Mutations in a minibinder designed against C1q and TNF related 5

Target, C1q and TNF related 5 from Vespertilionidae (possibly a single domain): RVALRAPRTLPFPSGLPGPRGEPGPRGEAGPAGAAGPAGECAVPPRSAFSAKRTESREPPPPDAPLPFERVLLNEQGHYDAASGKFTCRVPGVYYFAVHATVYRASLHFDLVKNGESVASFFQFFGGWPKPASLSGGAMVRLEPEDQVWVQVGVGDYVGIYASVKTDSTFSGFLVYSDWHGSPVFA

Starting binder, 64 residues: SLEEFEKEYRKEYDEAMAELEEELKQAEEDGDEEDIEEVEFEMDYNENQYKAILEYRRAKAAAQ

Structure prediction before any mutation:
């Protein structure tokens, strides 16, 4: 039950017209075009995943999607662990987060949408004896079939690390959907 | 130059491995099995990183 504004107040009407705060509200009849059918499914659209690299002894693939091969959450199957890509099935605004451990080399990675960098993140590693952290994220508007992944370029900045004690993670989730006039189930 | 890079990078690698060997000794003295496993993993990672960056720099120099 959604409470909108402060409720109206009079305790009981008795044959008198109600206060103006109680019309049979014409409510917020949505404009046409957003026709959710009567009896539509009450389940809101969902899209979320988390995956990680753990115990990764190998350097990242150069200039290609970086797989986070161990799935923590992928109930809708929109993330593909083999390719390291998230594929949008529900249009809307998404948030993606990367939490990387950096060790023995600097790390530069991009959050990439359809092959184009959306955001870039860099952590210098100056020969410290222990790993460091680099975290980054961005909100991204996606349409169906858009793909998002993490990418490390060719070069020296390949210091992404994951061990028995520390992970590097990639996660994303739908913040809100842009679905207009669509079937309740797609 | 590639030769200067390889010489300096090998030195950095050797120094890092020497530090990890000291850490391994300390973890063994402490009897901390999780630390032992972590240090051994760090040594493997360091070796793989060393090989990968060296291979990249050699390939880059050869393409020039």
């Amino acid at each position: 039950r959604v409470a909108l504004r402060a409720p109206r107040t009079l305790p009981f009407p008795s044959g008198l017209p109600g206060p103006r705060g109680e019309p049979g509200p014409r409510g917020e009849a949505g404009p046409a075009g957003a026709a959710g059918p009567a009896g539509e499914c009450a389940v809101p659209p969902r899209s979320a995943f988390s995956a990680k690299r753990t115990e990764s002894r190998e350097p990242p693939p150069p200039d290609a999607p970086l797989p986070f091969e161990r799935v923590l959450l992928n109930e809708q199957g929109h993330y593909d662990a083999a390719s390291g890509k998230f594929t949008c099935r529900v249009p809307g605004v998404y948030y993606f987060a990367v939490h990387a451990t950096v060790y023995r080399a600097s790390l530069h990675f991009d959050l990439v949408k359809n092959g184009e960098s959306v955001a870039s993140f860099f952590q210098f590693f100056g020969g410290w004896p222990k790993p460091a952290s680099l975290s980054g994220g961005a909100m991204v508007r996606l349409e169906p079939e858009d793909q998002v992944w993490v990418q490390v370029g060719v070069g020296d900045y390949v210091g992404i690390y994951a061990s028995v004690k520390t992970d590097s993670t990639f996660s994303g989730f739908l913040v809100y959907s842009d679905w207009h006039g669509s079937p309740v189930f797609a | 130059s590639l030769e200067e890079f390889e010489k300096e990078y090998r030195k950095e690698y050797d120094e890092a491995m020497a530090e990890l060997e000291e850490e391994l000794k300390q973890a063994e003295e402490d009897g901390d099995e999780e630390d032992i496993e972590e240090v051994e993993f760090e040594m493997d990672y360091n070796e793989n990183q060393y090989k990968a960056i060296l291979e990249y720099r050699r390939a880059k120099a050869a393409a020039q």

The site lay on target loops comprising Glu55 to Pro60, Tyr103 to Ala105, and most of Val154 to Lys165. The binder engaged it mainly through helix 2, which held every mutated position unless otherwise noted. Nothing was measured in the laboratory; all structures and effects came from a computational model. Each mutant was built on and compared with the best design so far, called the reference.

The first mutant, with asparagine in place of Tyr45 and arginine in place of Asn48, was less likely to bind, by the model. Tyr45 had packed against target Tyr103, Arg104 and Tyr161 and hydrogen-bonded to the target backbone, while Asn48 had bonded to the backbone of target Arg57. The mutant could not be placed reliably. Losing the ring or adding positive charge beside an arginine may have been responsible.

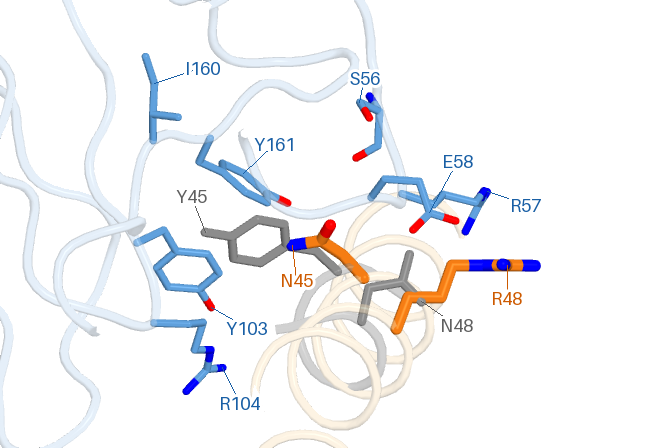
Asparagine in place of Tyr45 and arginine in place of Asn48 near target Arg57, Tyr103 and Tyr161, with old side chains gray, new ones orange and target residues blue. Each close-up shows one of several predicted models, with close polar atoms joined by dashes; only those that persist from model to model count as bonds in the text.

Alanine in place of Asp44 was predicted to be neutral. The aspartate had formed a salt bridge with target Arg57, which alanine cannot do. The bridge therefore seemed dispensable, although the mutant's pose was uncertain. The reference was unchanged.

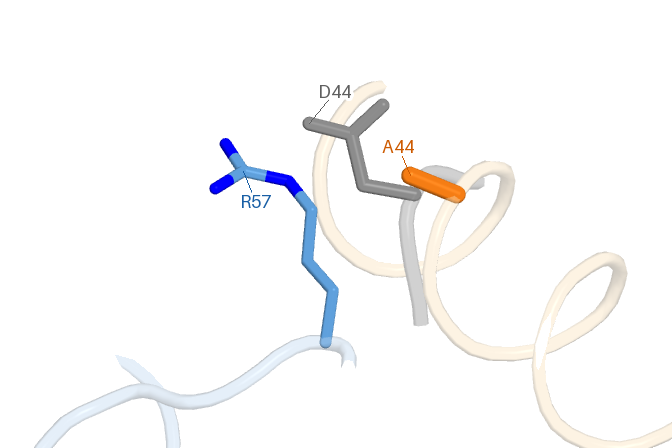
Alanine in place of Asp44, beside target Arg57.

Glutamine in place of Glu42 left predicted binding about the same. It still packed against target Tyr103 but lost the hydrogen bond to it, while binder Glu34 gained contact with target Lys165. Neither the charge nor the bond appeared essential, and the mutation was not kept.

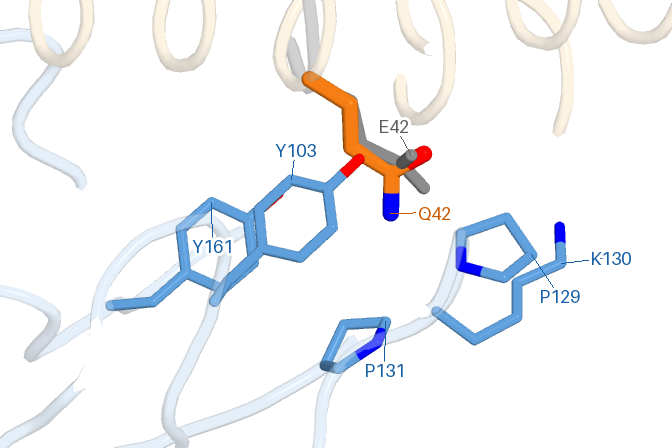
Glutamine in place of Glu42, with target Tyr103, Lys130 and Tyr161.

With valine in place of Ala52, predicted binding was weaker. Alanine had rested against target Pro59, and the mutant had no dependable pose to explain the loss. Valine branches close to the backbone and may have suited this helical position poorly.

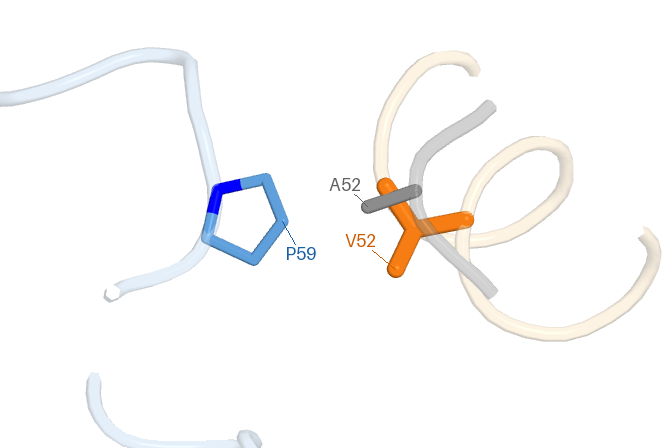
Valine in place of Ala52, beside target Pro59.

Arginine in place of Glu23 on helix 1, lysine in place of Glu38 and glutamine in place of Asn48 were together predicted to impair binding. Glu23 had paired with target Lys130, Glu38 had hydrogen-bonded to target Tyr161 and Ser163 beside Lys165, and Asn48 had held the backbone of target Arg57. No reliable complex emerged. Reversing charges near target lysines plausibly caused repulsion, but no mutation was isolated.

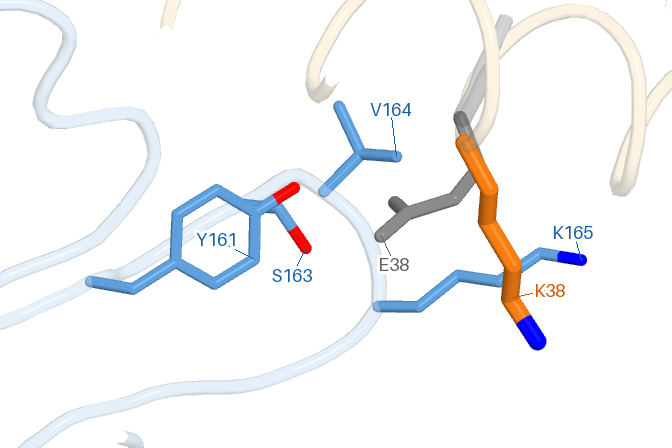
Lysine in place of Glu38, laid onto the reference pose near target Tyr161, Ser163 and Lys165.

Tyrosine in place of Ala52 was predicted to improve binding. The ring kept the contact with target Pro59 and extended to Val158, and binder Tyr45 gained packing against target Arg57. Given the valine result, the gain probably came from reaching across to another loop, more than from hydrophobicity alone. This mutant became the reference.

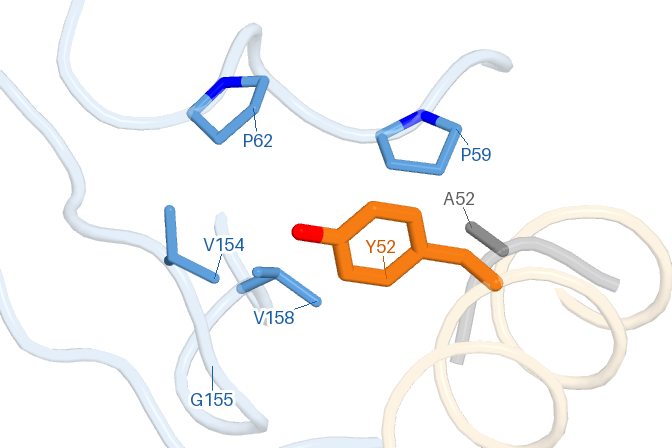
Tyrosine in place of Ala52, with target Pro59, Gly155 and Val158.

A mutant with glutamate in place of Asp35 and leucine in place of Tyr45 was far less likely to bind, by the model. Asp35 had formed a salt bridge with target Lys165, and Tyr45 had combined broad packing with hydrogen bonds to the backbone of target Tyr103 and Ile160. The new pose was unreliable. Glutamate preserved the charge, whereas leucine lacked both ring and hydroxyl, making position 45 the likelier cause.

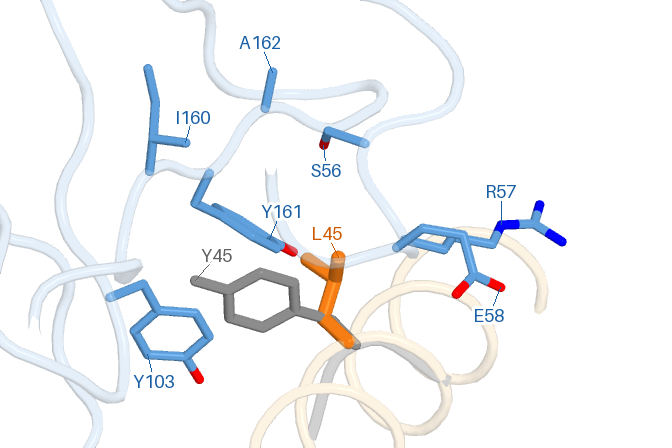
Leucine in place of Tyr45, laid onto the reference pose among target Tyr103, Ile160 and Tyr161.

Glutamine in place of Tyr56 was predicted to be deleterious. Tyrosine had lain against target Val154, Gly155 and Asp156, which glutamine only grazed. Binder Ile53 also lost target Val158, though binder Gln49 gained target Arg104. A flat ring seemed to cover this turn better than a flexible amide.

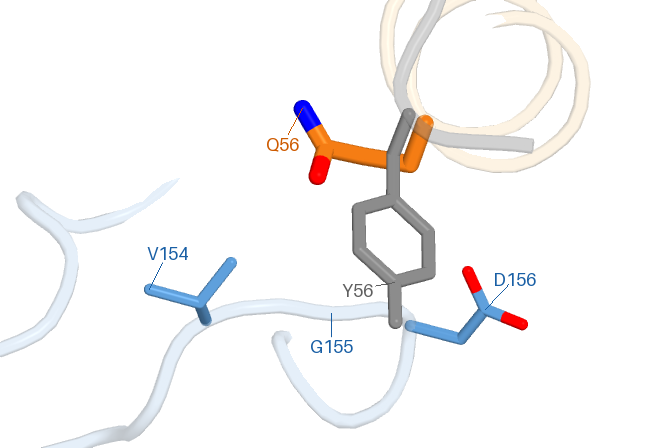
Glutamine in place of Tyr56, beside target Val154, Gly155 and Asp156.

Arginine in place of Asn48 with phenylalanine in place of Gln49 gave weaker predicted binding. Arginine gave up asparagine's hydrogen bonds to target Arg57 and Glu58 and made little contact. Phenylalanine exchanged a bond to the target Val158 backbone for packing on Pro59, Arg104, Ala105 and Val158. Binder Tyr45 also lost its bond to target Tyr103. The lost bonds may have outweighed the new contacts, including those gained by binder Glu38 and Asn46.

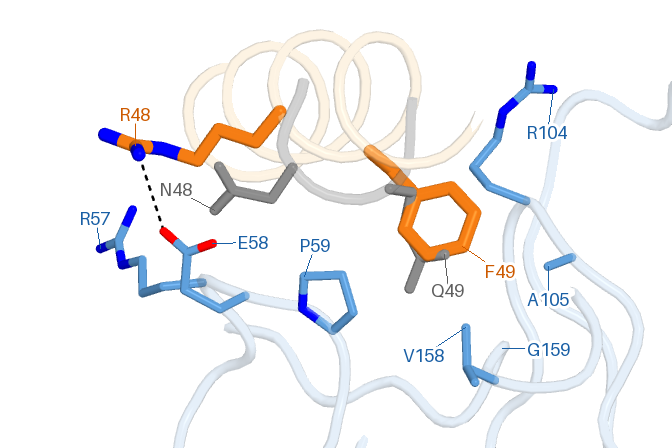
Phenylalanine in place of Gln49 and arginine in place of Asn48, with target Arg57, Glu58, Arg104 and Val158.

With glutamine in place of Phe41, predicted binding was much weaker. The ring had packed against target Ser56, Arg57 and Tyr161 to Ser163, and the mutant found no trustworthy pose. A polar amide was probably costly to bury there.

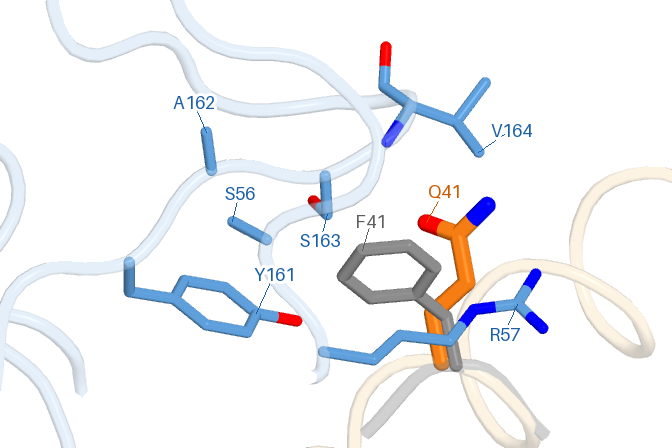
Glutamine in place of Phe41, laid onto the reference pose near target Ser56, Arg57 and Tyr161.

Valine in place of Phe41 was predicted to be beneficial. It packed against target Glu55, Tyr161 and Ser163 but no longer reached Ser56, Arg57 or Ala162, and binder Tyr45 lost target Arg57 too. The contacts alone did not explain the gain. Together with the glutamine result, it suggested that the position needed a nonpolar group but not a large one. Val41 entered the reference.

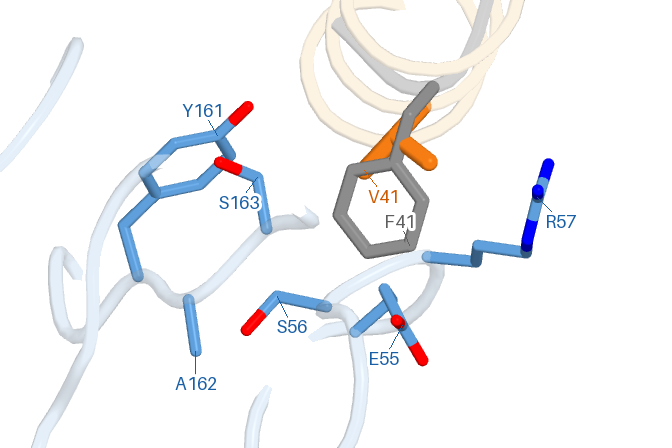
Valine in place of Phe41, with target Glu55, Tyr161 and Ser163.

Tryptophan in place of Tyr45 with leucine in place of Gln49 gave stronger predicted binding. Tryptophan kept the hydrogen bond to the target Tyr103 backbone, traded those to Gly159 and Ile160 for packing, and also reached Glu58 and Pro59. Leucine added target Ala105 to an existing contact with Arg104, while binder Asn48 lost its bond to target Glu58. Fuller nonpolar packing between the loops probably helped, though the credit could not be divided. Both mutations were carried forward.

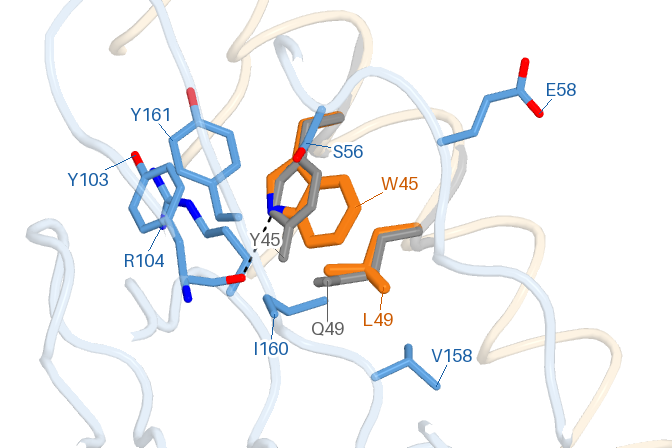
Tryptophan in place of Tyr45 and leucine in place of Gln49, with target Glu58, Tyr103, Arg104 and Tyr161.

Serine in place of Ala16 on helix 1, aspartate in place of Leu49 and glutamine in place of binder Arg57 were predicted to impair binding severely. Ala16 had been only marginally in contact with target Arg104, Leu49 had packed on Arg104 and Ala105, and the arginine had paired with target Asp156. The model could not position this mutant with confidence. Burying a carboxylate and removing the salt bridge were both plausible causes.

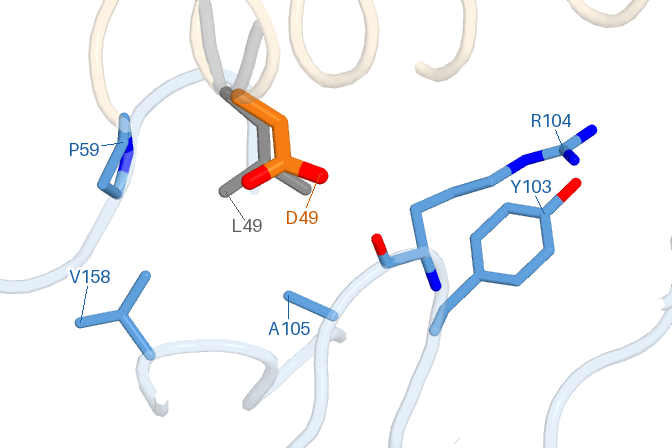
Aspartate in place of Leu49, laid onto the reference pose near target Arg104, Ala105 and Val158.

A mutant with aspartate in place of Glu42, alanine in place of Asp44 and histidine in place of Tyr56 was more likely to bind, by the model. Asp42 kept its hydrogen bond to target Tyr103 and added a salt bridge with Arg104. Ala44 touched target Arg57 without the former bridge, and His56 covered target Val154 and Gly155 but not Asp156. Binder Glu38 shifted a hydrogen bond from target Tyr161 to the Lys165 backbone. The new bridge may have contributed, but was not tested alone. All three mutations joined the reference.

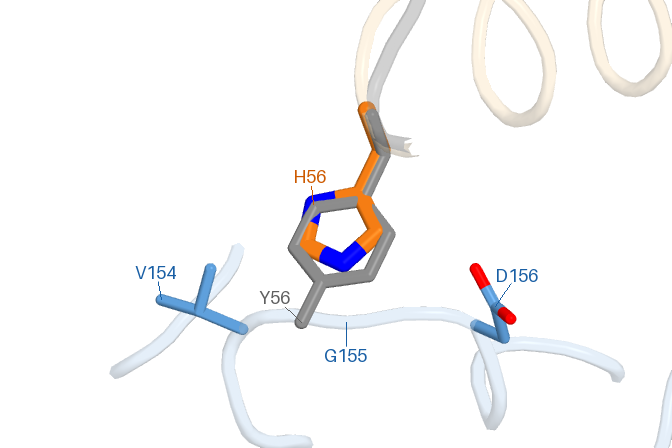
Histidine in place of Tyr56, beside target Val154, Gly155 and Asp156.

Glutamine in place of Val41, phenylalanine in place of Trp45 and lysine in place of Tyr52 were predicted to be strongly deleterious. Gln41 gained backbone hydrogen bonds to target Ser56 and Ala162 but left Tyr161. Phe45 could not bond to the target Tyr103 backbone and lost Gly159 and Ile160. Lys52 kept target Pro59 and bonded to the Pro60 backbone, but gave up Val158 and a bond to Gly155. The new polar contacts apparently could not offset these combined losses.

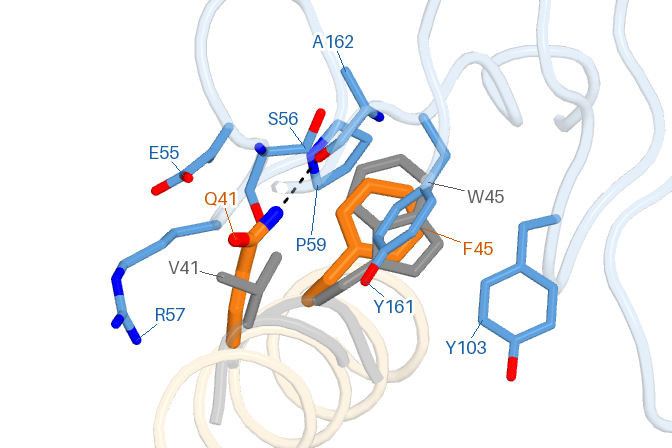
Phenylalanine in place of Trp45 and glutamine in place of Val41, with target Ser56, Tyr103, Tyr161 and Ala162.

With phenylalanine in place of Asp35 and glutamine in place of Glu38, predicted binding was far weaker. Phe35 lost the salt bridge to target Lys165 and made no lasting contact. Gln38 merely packed on target Val164, whereas glutamate had hydrogen-bonded to Ser163 and the backbone of Val164 and Lys165. Binder Glu34 paired with the lysine instead, which seemingly did not make up for the lost carboxylates.

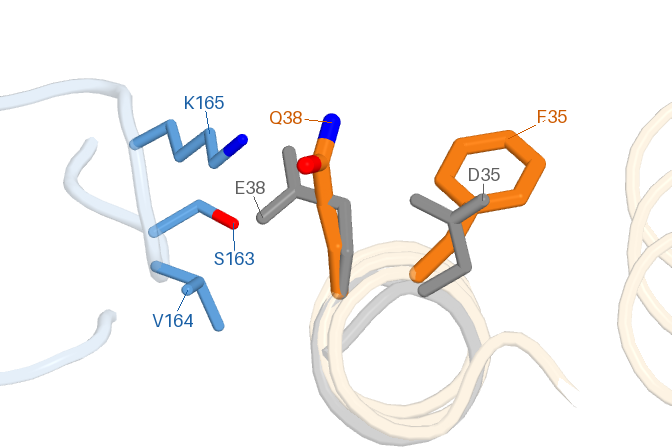
Glutamine in place of Glu38 and phenylalanine in place of Asp35, with target Ser163, Val164 and Lys165.

Leucine in place of Ile53 was predicted to be neutral and was not adopted. Both isomers packed against target Asp156, suggesting that their branching mattered little here.

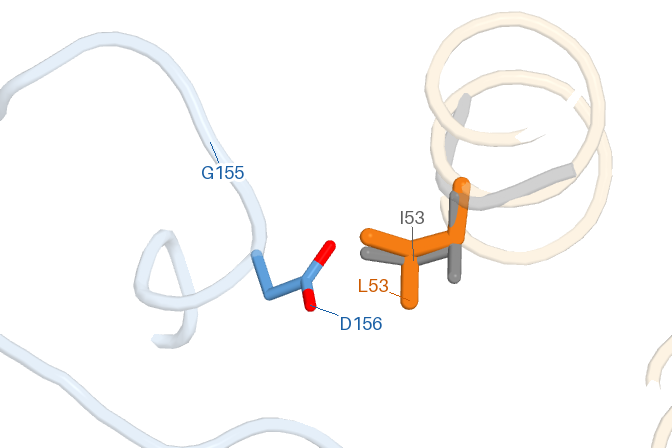
Leucine in place of Ile53, beside target Gly155 and Asp156.

Tryptophan in place of Asn46 made little difference to predicted binding. Like asparagine, it packed only against target Arg104, and binder Trp45 lost contact with target Ile160. The added bulk seemed to find no further surface, and the reference stood.

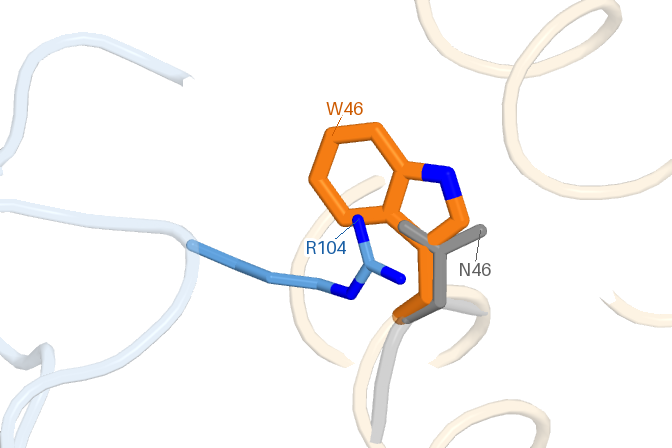
Tryptophan in place of Asn46, beside target Arg104.

The best design overall carried Val41, Asp42, Ala44, Trp45, Leu49, Tyr52 and His56. It was far more likely to bind than the starting design, by the model, and its interface was predicted with confidence.

Final binder: SLEEFEKEYRKEYDEAMAELEEELKQAEEDGDEEDIEEVEVDMAWNENLYKYILEHRRAKAAAQ

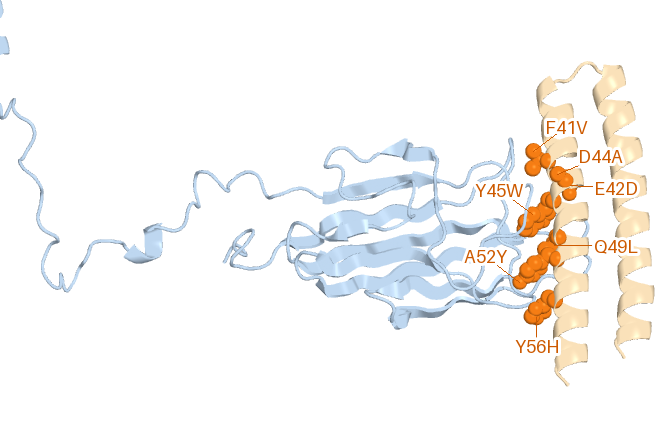
The final complex, with the target pale blue, the binder pale orange and side chains that differ from the start as orange spheres.

Overall, the predictions favored a largely nonpolar center on binder helix 2: a compact hydrophobic residue at 41 against target Tyr161, a large aromatic able to donate a hydrogen bond at 45 between the loops, leucine at 49 against target Arg104 and Ala105, tyrosine at 52 spanning target Pro59 and Val158, and a ring at 56 over target Val154 and Gly155. Around this center they favored carboxylates at 35 and 38 facing target Ser163 to Lys165, aspartate at 42 near target Arg104, asparagine at 48 against the target backbone, and arginine at 57 opposite target Asp156. Much of this support came from combined mutations. Positions 44, 46 and 53 tolerated the replacements tried. The predictions argued against glutamine at 41 or 56 and valine at 52 and, less directly, against shrinking residue 45, placing arginine at 48 or aspartate at 49, or removing the acids facing target Lys165.